# Designing a minibinder against Regulator of RpoS

The target was Regulator of RpoS from an uncultured archaeon.

Target sequence: MAKILIIEDEPDVAESERMLLERDDFTVEIALGGAEGIRKIKSAKPNLIVLDLLMPMVSGTDVLDFLKKNGIGIPVVVATALSSVKGTRTELEKSYRIDGFVSKTYLAEDLVREVRSVLQMRKSIKGKD

Starting binder sequence: SPERLSALVQKARPIIAEYLEEYVGEYLEEKRRLGLSPGEASAAARRASHALARKIVREVKRRYGVRLSRHEKQAIQFKAVLRFKKRVSELQ

Structure prediction before any mutation:
Amino acid sequence: MAKILIIEDEPDVAESERMLLERDDFTVEIALGGAEGIRKIKSAKPNLIVLDLLMPMVSGTDVLDFLKKNGIGIPVVVATALSSVKGTRTELEKSYRIDGFVSKTYLAEDLVREVRSVLQMRKSIKGKD
Amino acid sequence: SPERLSALVQKARPIIAEYLEEYVGEYLEEKRRLGLSPGEASAAARRASHALARKIVREVKRRYGVRLSRHEKQAIQFKAVLRFKKRVSELQ
């Protein structure tokens, strides 16, 4: 049972994401904002992070900077309203590793599928020996 | 709407390009002149990138005569911050 950390400053969005993931048997923790997210990356030791980019104060790029600076390889699925802006994923990937990318418009359709796909890929890589 | 958000971000891109070197340059000079530690440099970069982001929002409003929602401001700001971080990385 994979443990998912949602980092999202809007409580209603975070709860919607949690409900979708828990319906599919994931264990979920929520961090309401980037600062709490950074703290919970350490304490919860999640198997995957669902990350919003557009947060006040400590933004999604601050969380990504933290992961990169500390060599933390937890896979990241970005869930963002910016998915509608052409080139967003490509621009982000020039600086950061992004394992999955989901539109906030299509959370109900895409979130669980993307999370499963990313986790399944990690199992394939780790099981290679 | 997704279309409006995309259009606003595209309008912001040339304005970001216009101011980018000034804000990145001021940050890099501060870092060099003061001999900032990694933590101090991170805080200074955050301040400089957010200053750029605020400038871009003001310019979009002024040049295009538009009102921006909170979410639209955040999107423009995110693109400015991302571009700032990328440019700093290219110069180091």

All structures and binding outcomes described here were computed, not measured.

## Helix 3 and the target's L54 surface

The first design combined R46E and F78S and was predicted to bind worse than the starting binder, which served as the template. In helix 2, R46 had formed a salt bridge with target D62 and a hydrogen bond to the backbone of target M57. In helix 3, F78 had rested against target L53, L54, T61 and L82. The variant could not be placed reliably on the target. An acid facing D62 and the loss of a large hydrophobic ring were both plausible causes.

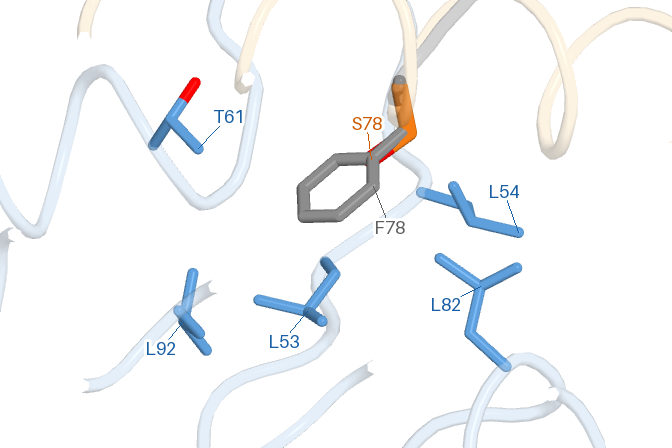
F78S, laid onto the template's pose beside target L53, L54, T61, L82 and L92, with the old side chain gray, the new one orange and target residues blue. These views use one predicted model apiece and draw its polar contacts as dashes; only those that persist from model to model count as bonds in the text.

F78Q alone was also expected to reduce affinity, and the binding mode was again uncertain. Glutamine is longer than serine, but its polar amide was probably a poor substitute for a phenyl ring among the target's leucines.

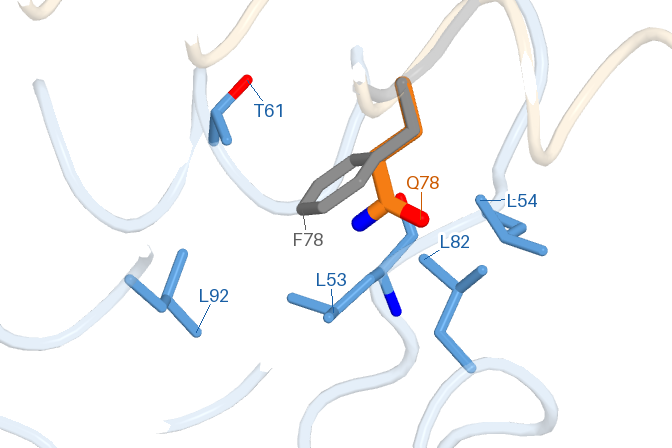
F78Q, laid onto the template's pose, with target L53, L54, T61, L82 and L92.

With F78Y, the binder was predicted to bind worse. Tyrosine kept the ring and added only a hydroxyl, yet no dependable complex emerged. The site may have lacked either room or a hydrogen-bonding partner for that group.

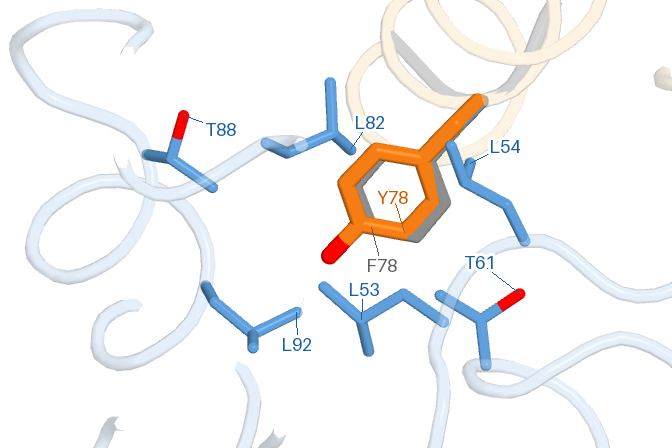
F78Y, laid onto the template's pose, with target L53, L54, T61, L82, T88 and L92.

The pair P2E and A75L was predicted to impair binding. P2, at the start of helix 1, had only grazed target S84, while A75 in helix 3 had lain at the edge of target L54 and L82. Leucine might have crowded that surface, but without a trustworthy pose the effect could not be assigned to either mutation.

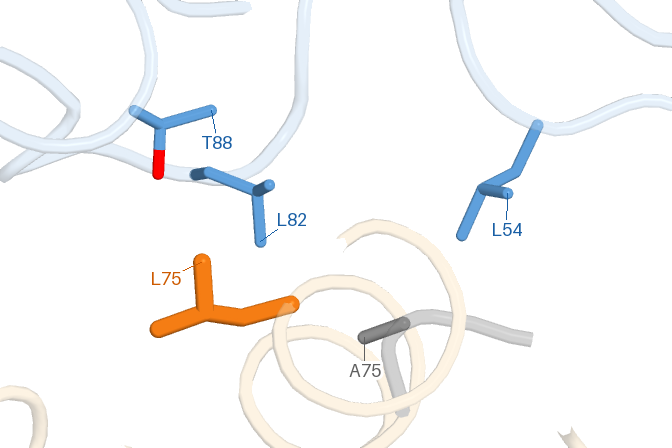
A75L with target L54, L82 and T88.

## Helices 1 and 2

Together, S6N and S42E were expected to enhance affinity. S6 in helix 1 had made only glancing contact with target S84 and V85, whereas N6 lay against V85 and hydrogen-bonded to the backbone of target K86. An amide suits such a loop, whose backbone groups can be free to take a partner. In helix 2, S42 had made no lasting contact, and E42 just reached the oppositely charged target K69. A close approach of like charges, binder K86 and target K94, also disappeared. Either mutation could have contributed, and this design became the template.

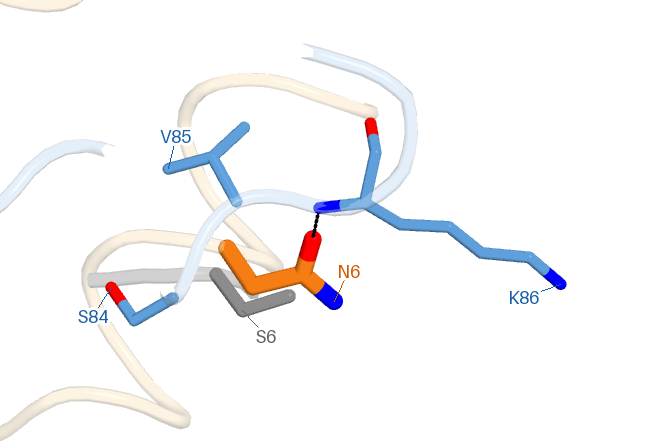
S6N with target S84, V85 and K86.

A design carrying L5Y and R46Q was predicted to bind far worse. L5 in helix 1 had made a hydrophobic contact with target V85, and R46 had paired with target D62. The bulkier tyrosine may have fitted poorly, and neutral glutamine could not form a salt bridge. The pose was too uncertain to show which mattered more.

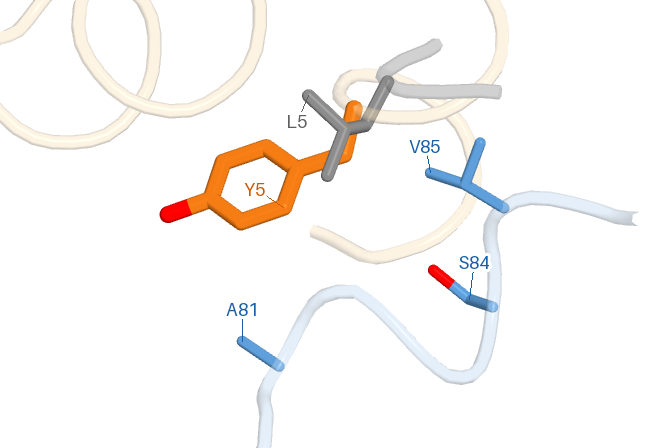
L5Y with target A81, S84 and V85.

Combining R13D with E42M was expected to reduce affinity. In the template, R13 of helix 1 formed a salt bridge with target E91, but the short, acidic D13 found no steady partner. M42 brushed target K69 as E42 had, though without a complementary charge. Binder K79 also lost its hydrogen bond to target T88. The loss of favorable polar interactions was a likely explanation, and the template was retained.

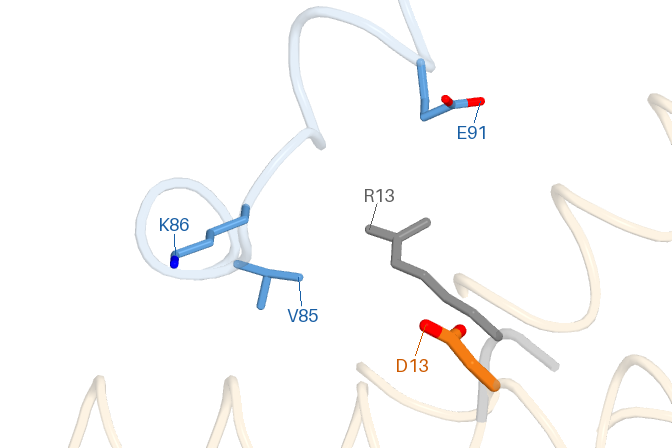
R13D with target V85, K86 and E91.

## Helix 3 near target E91 and K94

The single mutation K86R, in helix 3 of the binder, was predicted to improve binding and was carried forward. Like the lysine before it, R86 lay against target K94, and it now placed its positive charge close to that residue's own. Arginine spreads its charge over a broad, flat group, which may have eased the encounter, but the contacts did not explain the gain.

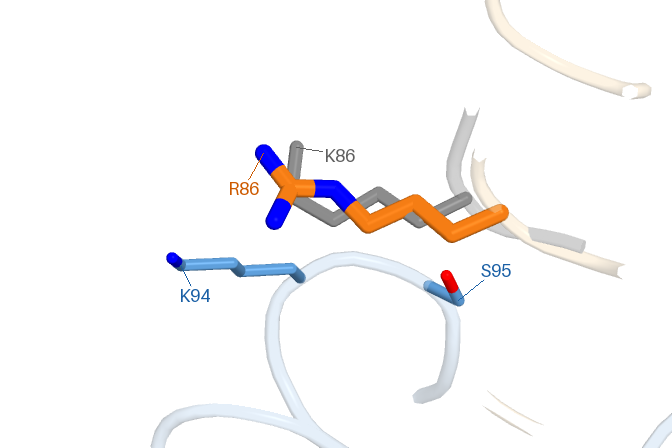
Binder K86R with target K94 and S95.

The design with K79F and R83N, both in helix 3, was predicted to bind better. K79 had offered a hydrogen bond to target T88 and a salt bridge to target E91. F79 gave these up and instead nestled against target L82, V85, T88 and E91. R83 had no regular partner, and N83 touched E91 only lightly. Elsewhere, binder Q10 gained a hydrogen bond to the backbone of target K86. Covering nonpolar surface with the new ring probably outweighed the lost polar bonds, although neither mutation was tested alone. Both entered the template.

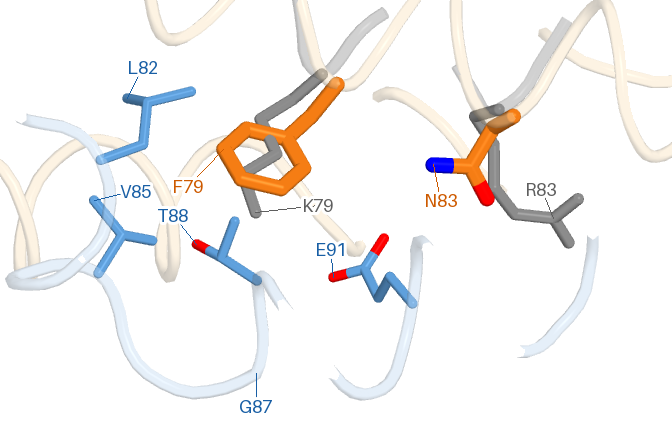
K79F and R83N with target L82, V85, G87, T88 and E91.

L5A with F79W was expected to reduce affinity greatly. The small A5 hardly reached target V85. W79 kept contact with target V85 and E91 but exchanged L82 and T88 for G87, suggesting that the larger ring sat differently. Binder R13 lost its bonds to target E91 and the K86 backbone, and binder E42 lost the salt bridge it had by then formed with target K69. New contacts from binder H71 to target A81, K85 to target T61 and R86 to target E91 apparently did not compensate.

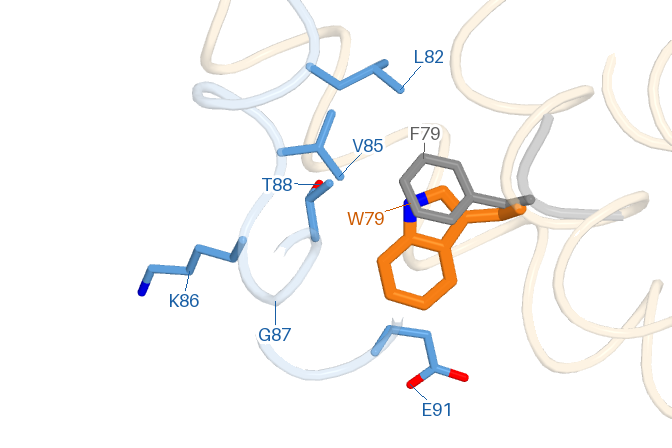
F79W with target L82, V85, K86, G87, T88 and E91.

## The V85 loop and the polar rim

The mutations V9N and E42K were together predicted to impair binding. N9 in helix 1 still lay against target V85, but set a polar amide on a hydrophobic side chain. K42 reversed the charge that had paired with target K69 and made no stable contact. In helix 3, F78 gained contact with target L92 while F79 lost target E91. Both mutations plausibly worsened the chemical match.

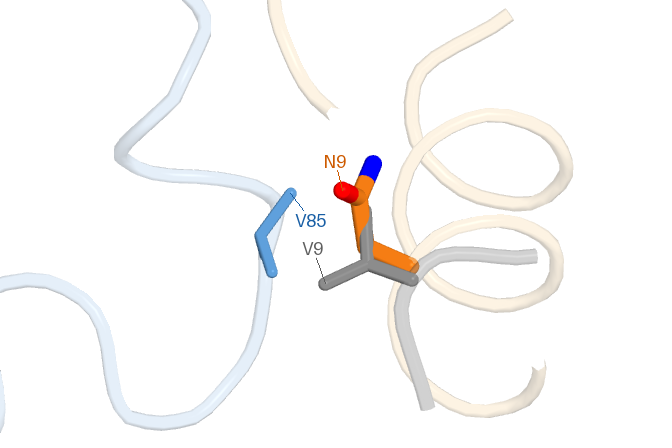
V9N with target V85.

When V9L was paired with F78W, the binder was predicted to bind much worse and had no well-defined position on the target. V9 had contacted target V85, and F78 had occupied the patch around target L53 and L54. Both replacements were hydrophobic but larger, so crowding at either site was a reasonable suspicion.

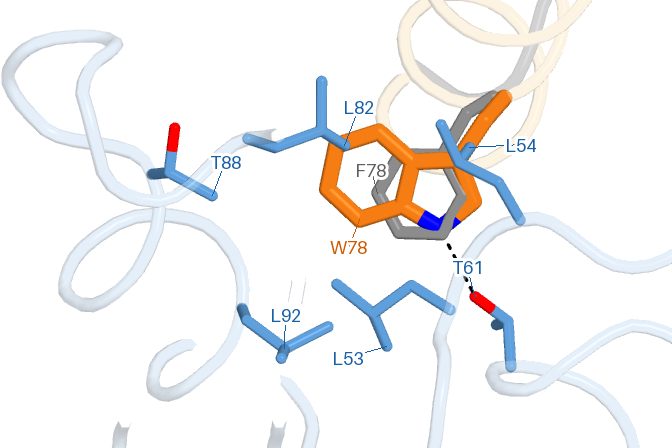
F78W with target L53, L54, T61, L82, T88 and L92.

R13H and K85R in combination were expected to lower affinity. Histidine, shorter than arginine and mostly neutral, kept neither the salt bridge to target E91 nor the hydrogen bond to the target K86 backbone. In helix 3, R85 preserved the lysine's salt bridges with target D62 and D65 but lost its hydrogen bond to target T61. Binder R86 picked up a salt bridge with E91, which seemingly fell short of replacing these interactions.

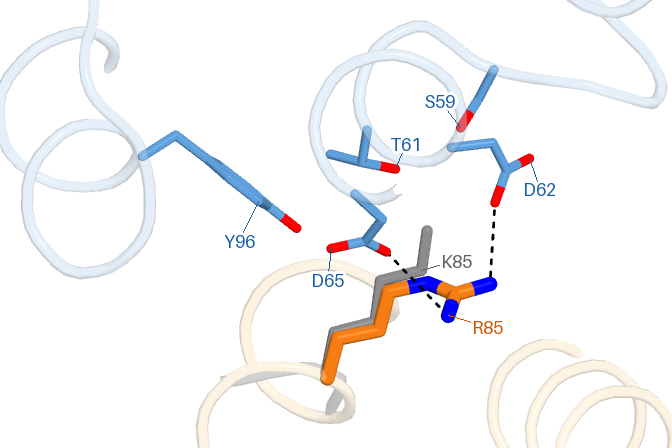
K85R with target S59, T61, D62, D65 and Y96.

## The center of helix 3 and its neighbors

On its own, L82K in the binder was predicted to impair binding severely, and no credible pose remained. The leucine had packed against target E91 and L92. Although a nearby glutamate might seem to invite a lysine, the result suggested that this position needed nonpolar packing and could not tolerate a partly buried charge.

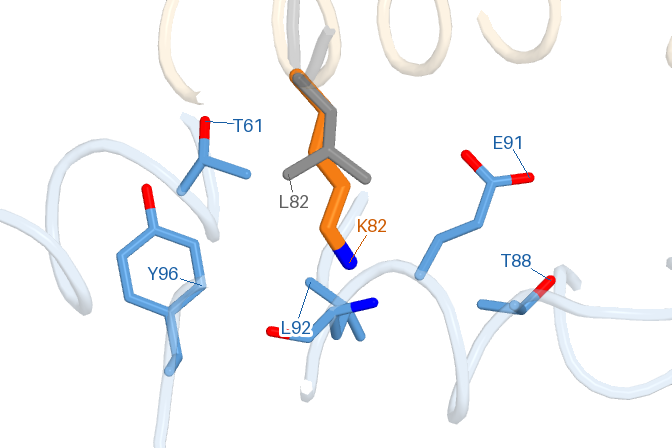
Binder L82K, laid onto the template's pose, with target T61, T88, E91, L92 and Y96.

The F78M design was predicted to bind worse than the template. Methionine reached the same target residues as phenylalanine, namely L53, L54, T61 and L82, while binder K85 lost its hydrogen bond to T61. Unlike the other replacements at position 78, this one kept a defined pose. A flexible hydrophobic chain evidently could occupy the site, but perhaps filled it less well than a rigid ring.

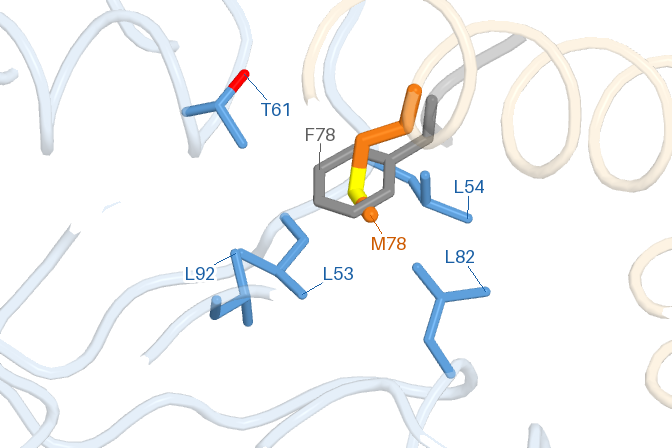
F78M with target L53, L54, T61, L82 and L92.

A75V was expected to leave affinity about the same. Valine made firmer contact with target L82 than alanine had, but binder F79 lost its own contact with that residue. One interaction seemed simply to replace another, and the template kept its alanine.

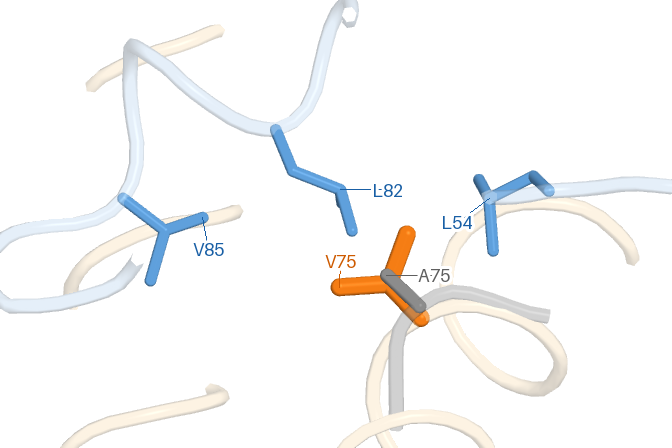
A75V with target L54, L82 and V85.

The combination of N6H and V81Y was predicted to bind worse. H6 retained the contact with target V85 and the hydrogen bond to the target K86 backbone, and also packed against K86. In helix 3, V81 had no consistent partner, and Y81 merely skimmed target S59 and T61. Binder F78 gained contact with target L92, but Q10 lost its hydrogen bond to the K86 backbone. That loss may have mattered, though the contacts gave no clear explanation.

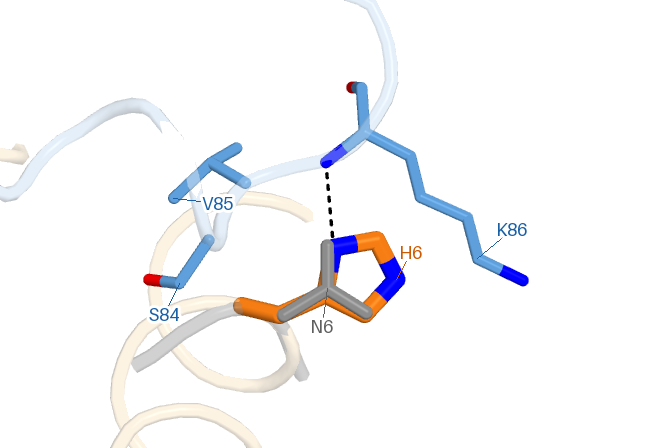
N6H with target S84, V85 and K86.

## What the target favors

The best design carried S6N, S42E, K79F, R83N and K86R. It was predicted to bind far better than the starting binder, and its interface was modelled with confidence.

Final binder sequence: SPERLNALVQKARPIIAEYLEEYVGEYLEEKRRLGLSPGEAEAAARRASHALARKIVREVKRRYGVRLSRHEKQAIQFFAVLNFKRRVSELQ

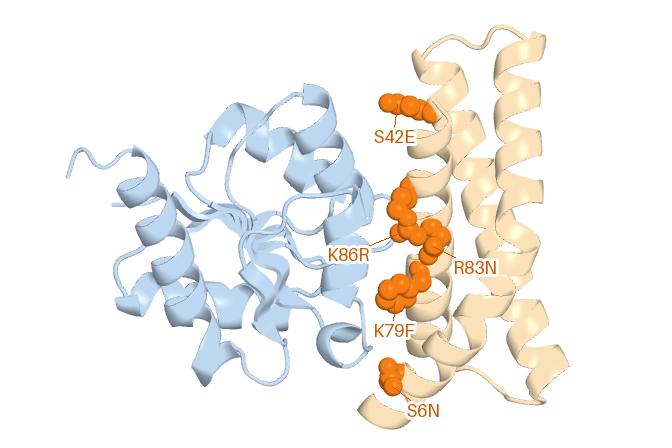
The whole final complex, with the target pale blue, the binder pale orange and side chains that differ from the start as orange spheres.

The predictions favored a hydrophobic core on binder helix 3. Position 78 preferred phenylalanine against target L53, L54, T61 and L82, with polar residues and methionine faring worse there. Position 82 preferred leucine to lysine beside target E91 and L92. Phenylalanine at 79, introduced alongside N83, extended the core toward target V85 and T88.

On helix 1, the favored arrangement held target V85 with the aliphatic L5 and V9, while N6, Q10 and R13 hydrogen-bonded to the target K86 backbone. Around the rim, the best design matched charges, pairing R13 with target E91, E42 with target K69, and K85 with target D62 and D65. Arginine was preferred to lysine at binder position 86, despite the neighboring target K94.

Judging partly from paired mutations, the predictions argued against removing or reversing the charges at binder positions 13, 42 and 46, changing the size of L5, or placing tryptophan at 78 or 79. The clearest changes to avoid were polar or charged side chains at binder positions 78 and 82.